# Fitting a nanobody to an actinomycete carrier domain

A methionine stands out among the acidic side chains of this binding site, with a loop proline close by. The target is a carrier domain-containing protein from Actinomycetes, and the binder is a 124-residue nanobody.

Target sequence: MTSSTRQSAEELLDLLTTEFGATEGSTAETPFDMMEFDSLVLVEVAVELSRRFGTEVPHEEVQEAGNVTGTVELLKSKGVAV

Starting nanobody: QVQLQESGGGLVQAGGSLRLSCAASEHSGDIEVAGWFRQAPGKEREFVAAILWDTGRTYYADSVKGRFTISRDNAKRTQYLQMSSLKPEDTAVYYCAAVVGYYQGGRPIDYYYWGQGTQVTVSS

In silico complex, binder last:
């Protein structure tokens, strides 16, 4: 994993834990389903990712990605320099 | 009101194996995801493993990949964590967790349940 990829995963996990209330003990591998989120949290996360990286990130794709690690891979697939 | 009952913890030598079980009491909801967290002395609680109940898709912390396997038995409403190649660093209280969905007034509502924990101690 490149330095920028690790930083992006750490930043996203940090966002989820500090701003969105992810379950204590969550890591980049924890499924979003276990982070005690309601469905609107992933919508808000997708909006923030779209804004931050300048590309459309639909919340359905974030949900399918499953966790932070999967979401970083999703961003890479959209050509984002993560 | 679901209760989660852990079993299978104990003392084991490094390199050994244990199987943890977590049974959910009778309920009218649908288990959606089940998993384990652990907390070692002096450390914060950390994610260990999870399984999506319907699909069987699994997730593991990097520190346990290749050594731990999570599974479930739908008929028994029970999840299992097979722990192999245990290291002293795996010593912790292991907490099972589950997300159970209910319909209430025609709307799905998810409840998060936690067990009380079972001690796993790995001696060198």
């Amino acid at each position: 994993m490149t330095s920028s990829t690790r930083q992006s995963a750490e930043e996203l996990l940090d966002l989820l834990t500090t701003e969105f209330g992810a379950t204590e003990g969550s890591t980049a591998e924890t499924p979003f389903d276990m982070m005690e989120f309601d469905s609107l949290v992933l919508v808000e996360v997708a909006v923030e990712l779209s804004r931050r990286f300048g590309t459309e990130v639909p919340h359905e794709e974030v949900q399918e990605a499953g966790n932070v690690t999967g979401t970083v891979e999703l961003l890479k697939s959209k050509g984002v320099a993560v | 009101q679901v209760q989660l009952q852990e079993s299978g913890g104990g003392l084991v030598q490094a390199g050994g194996s244990l199987r943890l079980s977590c049974a959910a009491s009778e309920h009218s909801g649908d288990i959606e995801v089940a998993g384990w967290f652990r907390q070692a002395p002096g450390k914060e609680r950390e994610f260990v493993a999870a399984i999506l109940w319907d699909t069987g898709r699994t997730y593991y912390a990097d520190s346990v990949k290749g050594r731990f396997t999570i599974s479930r038995d739908n008929a028994k409403r029970t999840q299992y964590l097979q722990m192999s190649s245990l290291k002293p660093e795996d010593t912790a209280v292991y907490y099972c967790a589950a997300v159970v969905g209910y319909y209430q007034g025609g709307r799905p509502i998810d409840y998060y349940y936690w067990g009380q924990g079972t001690q796993v101690t790995v001696s060198s």

All structures and outcomes here are computed, with a model's score of the interface standing in for binding experiments. Residues are numbered sequentially along each chain, without an antibody numbering scheme. Edits always refer to the binder, and each variant is built on and compared with the best design so far.

## 1. How does V33T + Y59F + Y112S fare?

It underperforms the start by a wide margin in silico. In the starting design, binder V33 (CDR1) rests on target D33 and M34, and binder Y59 (CDR2) on target P31 and N67. Binder Y112 (CDR3) lies against target E36 and hydrogen-bonds to the backbone of target F37. The variant has no reliable pose, so its contacts are unknown.

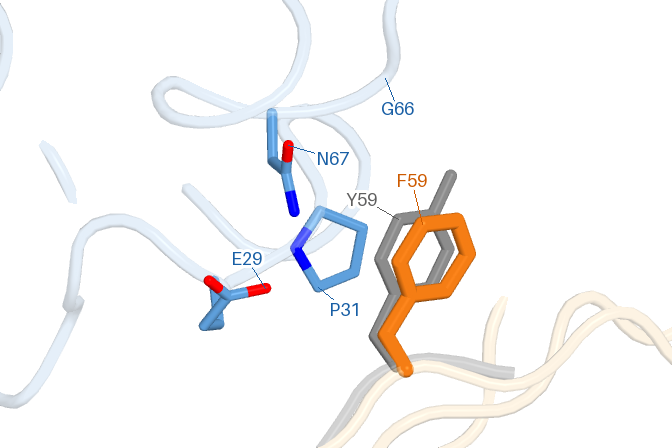
Y59F laid onto the earlier pose near target E29, P31 and N67, with the old side chain gray, the new one orange and target residues blue. These views use one predicted model apiece and draw its polar contacts as dashes; the text goes by what most predictions agree on, which may be fewer bonds.

## 2. What does Y59W + Y112N do?

The calculation strongly disfavors it. A larger ring replaces the tyrosine on target P31, and a short amide replaces the one on target E36. Crowding at the first or lost coverage at the second could explain why no convincing complex emerges.

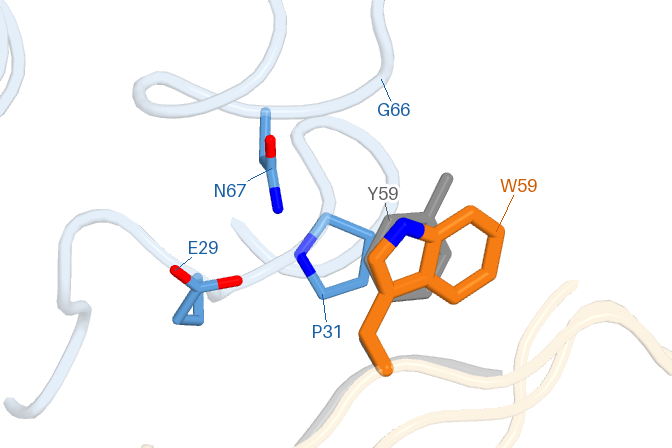
Y59W overlaid on the earlier pose beside target E29, P31 and N67.

## 3. What comes of V33N + G35Y + L52R + Y112A?

This variant is far inferior by the score, and its placement is uncertain. Binder G35 only grazes target M34, but may leave little room for a ring. Binder L52, which lies on target D33, gains a complementary charge, while position 112 loses its ring. The effects cannot be separated.

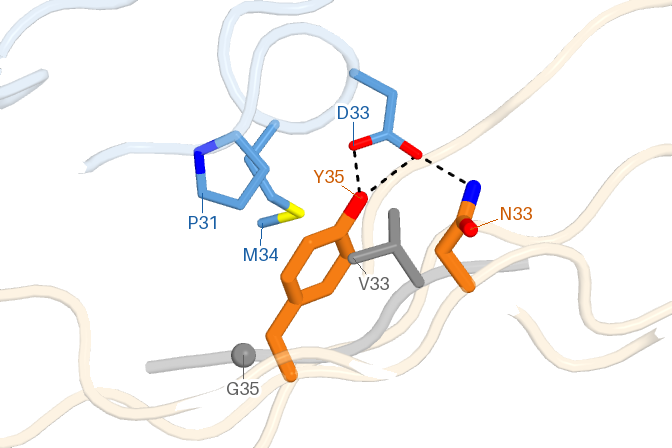
V33N and G35Y near target P31, D33 and M34.

## 4. How does the target take A50S + Y59K?

The pair is predicted to be very damaging. Both original CDR2 residues sit against target P31, whose nonpolar ring suits a methyl group or an aromatic face. More polar replacements plausibly fit it less well, though the model offers no dependable pose to check.

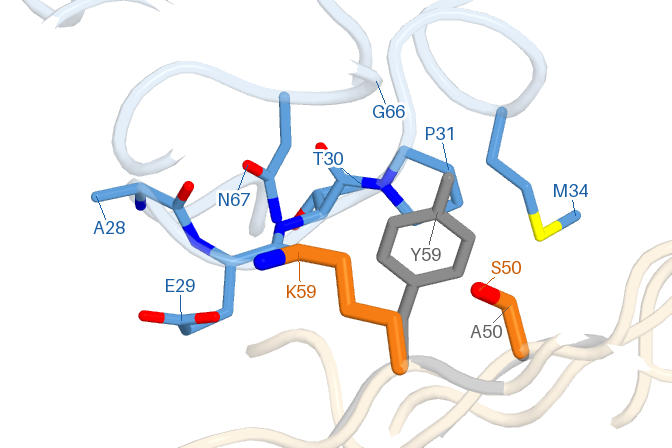
Y59K and A50S placed on the earlier pose around target E29, P31 and N67.

## 5. Where does E32K + Q104N + Y112L land?

It lands far below the start in silico, without a settled pose. Binder E32 (CDR1) and Q104 (CDR3) have no stable target contact to lose. Leucine at 112 cannot make tyrosine's hydrogen bond to the target F37 backbone, but it is not tested alone.

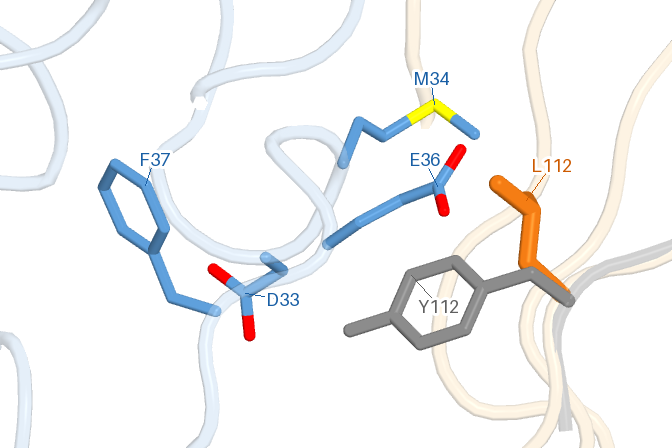
Y112L laid onto the earlier pose near target M34, E36 and F37.

## 6. What happens with Y59Q + A97Y + V99L?

The calculation disfavors it heavily and cannot place it reliably. Binder A97 and V99, in CDR3, only brush target M34 and D33 respectively. Enlarging them may cause crowding, while glutamine at 59 takes the aromatic face away from target P31.

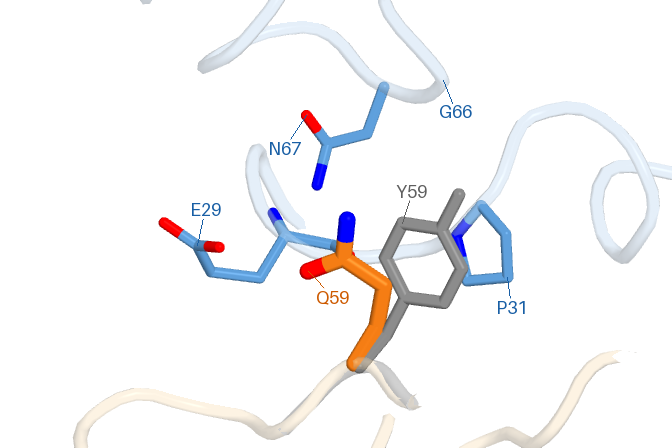
Y59Q overlaid on the earlier pose beside target P31, G66 and N67.

## 7. How does L52V + R57M + Y59F + V99A compare?

It is much inferior by the score, with no trustworthy pose. Binder R57 (CDR2) hydrogen-bonds to the backbone of target E64 and A65, which a methionine side chain cannot imitate. The variant also removes the hydroxyl at 59 and shortens two side chains near target D33, so the cause stays open.

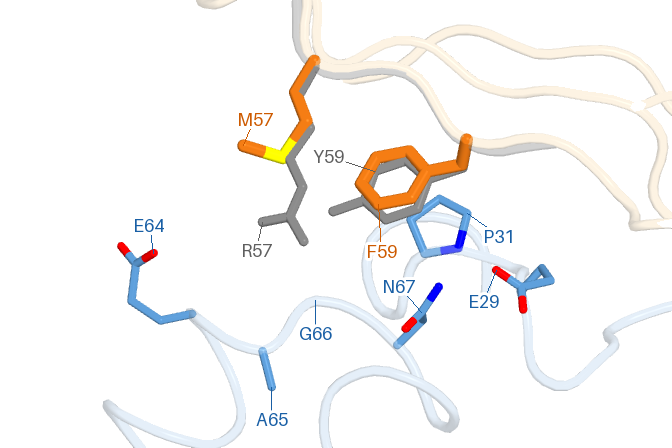
Y59F and R57M placed on the earlier pose near target P31, E64, A65 and N67.

## 8. What is the effect of G101R + G105D + D110S + Y111E?

It underperforms in silico, though less severely than the preceding variants. None of these CDR3 positions holds a steady target contact, and the variant's pose is uncertain. Contacts do not explain the loss, but replacing two glycines could alter the loop's shape.

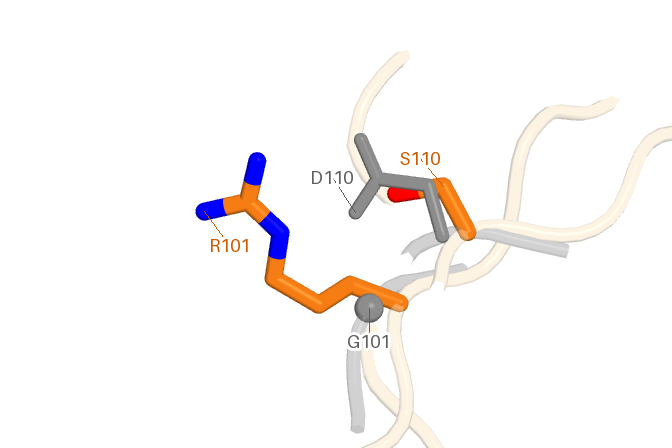
D110S and G101R, with no target residue close enough to draw.

## 9. What does A50G + Y59R + V99Q bring?

It is predicted to be highly damaging. The binder loses both the methyl group and the ring that meet target P31, and puts an amide near target D33. No reliable complex results, which is consistent with the proline needing nonpolar cover. The start remains the best design so far.

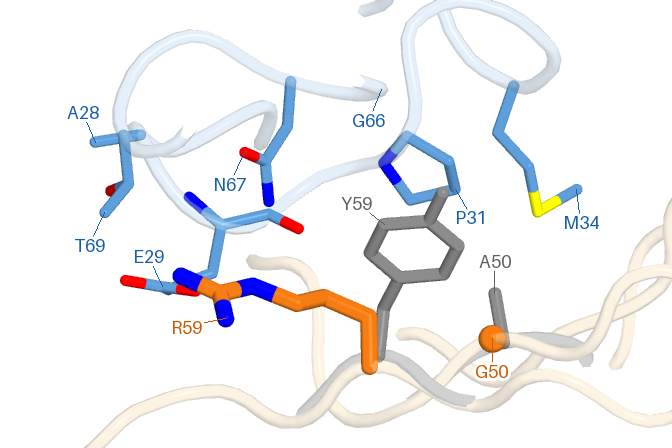
Y59R and A50G laid onto the earlier pose around target E29, P31 and N67.

## 10. How does V33N + V99S fare?

It outperforms the start in silico, and both edits carry forward. Binder N33 rests on target D33 and M34 as valine did, and S99 still only grazes target D33. Elsewhere, binder R45 settles against target E24, while binder W114 leaves target T23. Polar groups may be more comfortable beside the aspartate, but the contacts give no clear explanation.

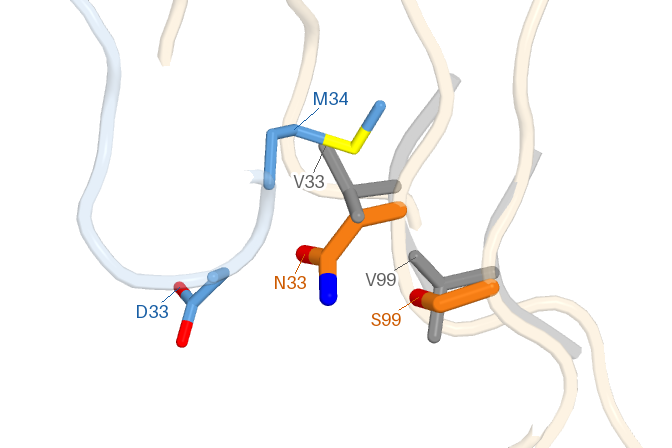
V33N and V99S beside target D33 and M34.

## 11. What happens with N33T + S99F + Y112L?

The calculation favors it, and all three edits are kept. Binder T33 still lies on target D33 and M34, and adds a hydrogen bond to that aspartate. Binder F99 spreads across target D33, E36 and D38, which serine hardly reached. Binder L112 keeps the contact with target E36 and adds target M34, a good nonpolar partner that binder F37 now meets too.

There are costs. Binder E32 and D110 come near the like charges of target D33 and D38. Binder R45 stops packing against target E24, binder L52 leaves target D33, and binder W114 loses a hydrogen bond to target E36.

Broader packing probably outweighs these losses, though no single edit can be credited. Threonine at 33 and leucine at 112 appeared in poor variants earlier, so the accompanying residues matter.

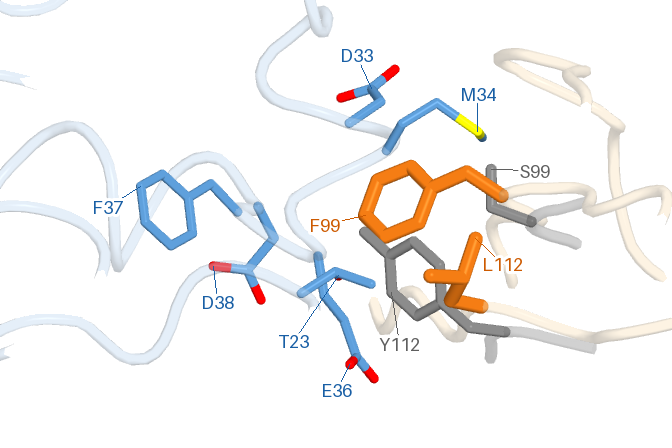
Y112L and S99F among target D33, M34, E36 and D38.

## 12. Where does A34V + R57F + L112Y land?

It falls far behind the best design so far by the score and lacks a credible pose. Binder A34 only skims target M34, and tyrosine at 112 was workable in earlier designs. Losing the hydrogen bonding from binder R57 to the backbone of target E64 and A65 is a plausible, unproven cause.

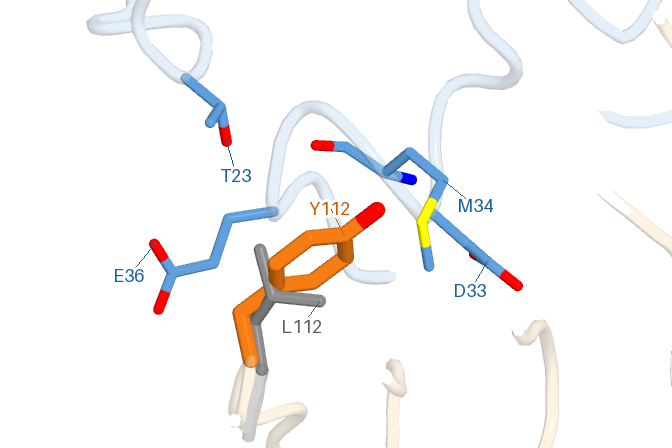
L112Y overlaid on the earlier pose near target T23, M34 and E36.

## 13. What does Q104R + Y111E do?

The pair is predicted to be advantageous and is retained. Binder position 104 has no steady contact before or after, and E111 only now brushes target E36. In the framework, binder R45 gains a salt bridge with target E24. The benefit may be indirect, since the edited residues' contacts do not account for it.

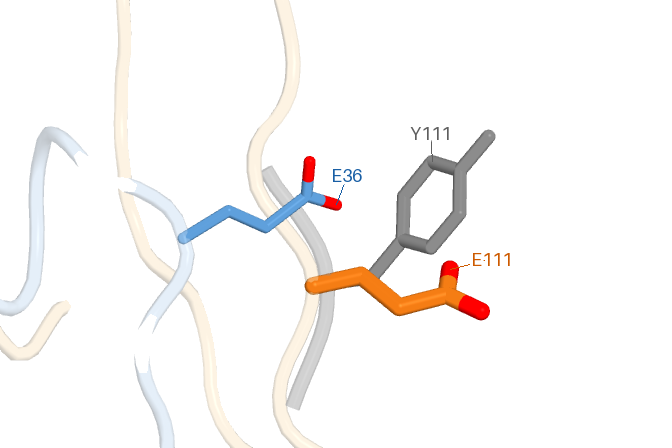
Y111E beside target E36.

## 14. How does E32K + A34M + F99W + G105D compare?

It is superior by the score and becomes the best design so far. Binder K32 lightly touches target D33, where glutamate had set like charges together, and the charge conflict between binder D110 and target D38 disappears. Binder W99 covers target D33, E36 and D38 with a larger ring.

The binder's new M34 only skims the target's M34, as alanine did, and binder D105 makes no steady contact. Reduced repulsion and broader cover are reasonable explanations, although the edits are not tested separately.

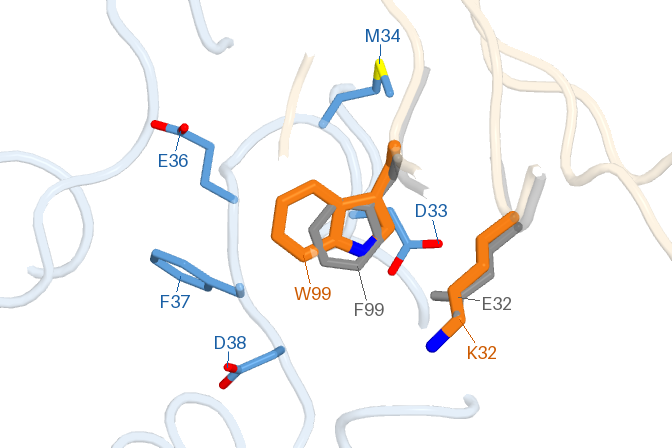
F99W and E32K near target D33, E36 and D38.

## 15. What comes of R57Y + Y59T?

The calculation disfavors it. Binder Y57 makes no stable contact, forfeiting arginine's hydrogen bonding to the backbone of target E64 and A65. Binder T59 trades packing on target P31 and N67 for a hydrogen bond to the target E29 backbone, and binder D110 slips off target D38. The new bond apparently cannot repay these losses.

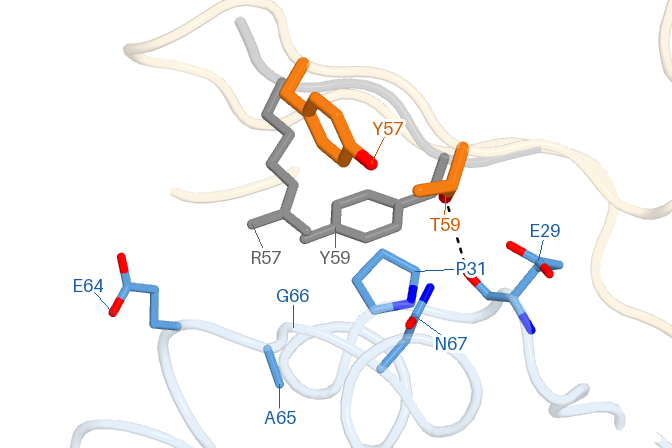
Y59T and R57Y near target E29, P31, E64, A65 and N67.

## 16. What is the effect of T33D + W99G?

It underperforms severely in silico, with no dependable pose. An aspartate replaces the threonine that hydrogen-bonds to target D33, which would put two negative charges together. Glycine at 99 removes the ring spanning target D33, E36 and D38. Either change could be costly.

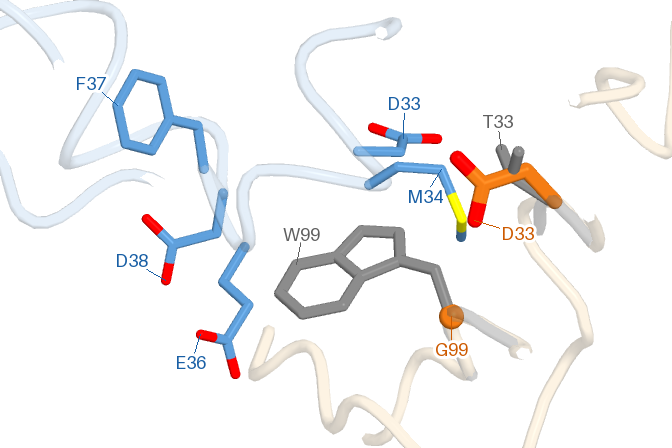
T33D and W99G placed on the earlier pose near target D33, M34, E36 and D38.

## 17. How does the target take Y59D + L112V?

The pair is predicted to be very damaging, and its placement is unresolved. Aspartate at 59 would leave target P31 less covered and bring a negative charge near target E29. Valine at 112 may be too short to reach target M34 and E36 as leucine does.

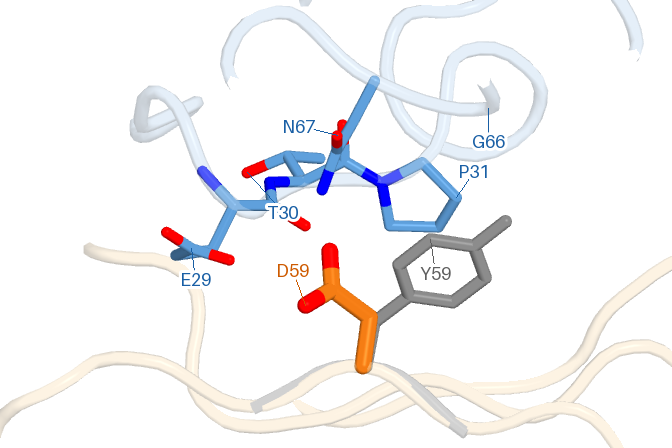
Y59D laid onto the earlier pose beside target E29, P31 and N67.

## 18. How does G35F + R57S fare?

It is far inferior by the score and yields no convincing complex. As in variant 3, a ring replaces the binder glycine next to target M34, where space may be tight. Serine at 57 is probably too short to reach the backbone of target E64 and A65.

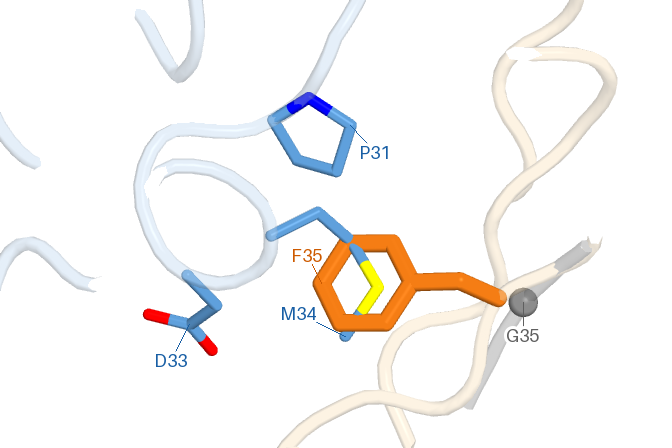
G35F overlaid on the earlier pose near target P31, D33 and M34.

## 19. What happens with T33V + L52R + W99Y + D110E?

It underperforms the best design so far in silico. Binder R52 gains a salt bridge with target D33, where leucine had no steady contact, and binder L112 picks up target T23. However, binder V33 keeps its packing but loses the hydrogen bond to target D33, and binder Y99 touches that aspartate without reaching target E36 or D38. Binder E110 swaps packing on target D38 for a charge conflict. Together, these losses seem to outweigh the salt bridge.

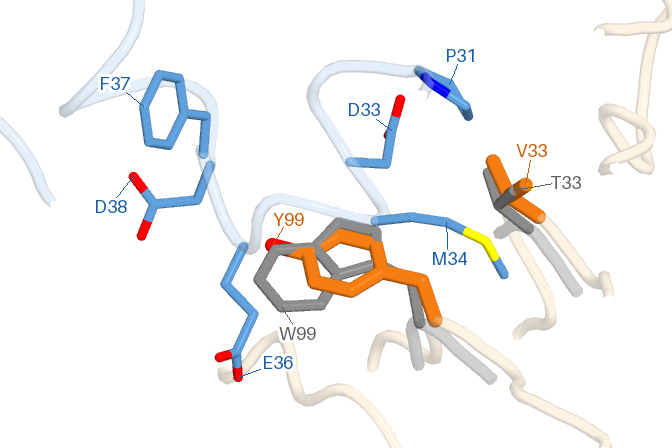
W99Y and T33V near target D33, M34, E36 and D38.

## What this target wants from a binder

The best design overall is variant 14, which far outperforms the start in silico and has a confidently predicted interface. Relative to the start, it carries E32K + V33T + A34M + V99W + Q104R + G105D + Y111E + Y112L.

Final nanobody: QVQLQESGGGLVQAGGSLRLSCAASEHSGDIKTMGWFRQAPGKEREFVAAILWDTGRTYYADSVKGRFTISRDNAKRTQYLQMSSLKPEDTAVYYCAAWVGYYRDGRPIDELYWGQGTQVTVSS

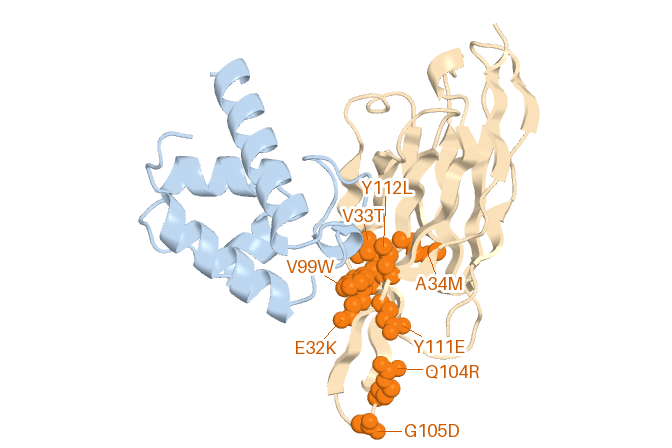
The final complex, with the target pale blue, the binder pale orange and side chains that differ from the start as orange spheres.

Every variant combines edits, so preferences at single positions are inferences. Around target M34 and its acidic neighbors, the predictions favor threonine at binder 33 to hydrogen-bond with target D33, and a broad ring such as tryptophan at 99 to span target D33, E36 and D38. Leucine at 112 suits target M34 and E36 in that setting.

They also favor keeping binder A50 and Y59 against target P31, and binder R57 reaching the backbone of target E64 and A65. No variant that replaces any of these comes out ahead.

The unedited framework carries much of the modelled interface. Binder F47 lies along target E29 to P31 and shares a backbone hydrogen bond with target G25. Binder F37 meets target T23, G25 and M34, while binder R45 and K65 form salt bridges with target E24 and E29.

The predictions argue against rings at binder 35, against stripping the ring from 99, and against acidic side chains at 33 or 59. They favor covering this acidic site closely while preserving its hydrogen bonds and keeping like charges apart.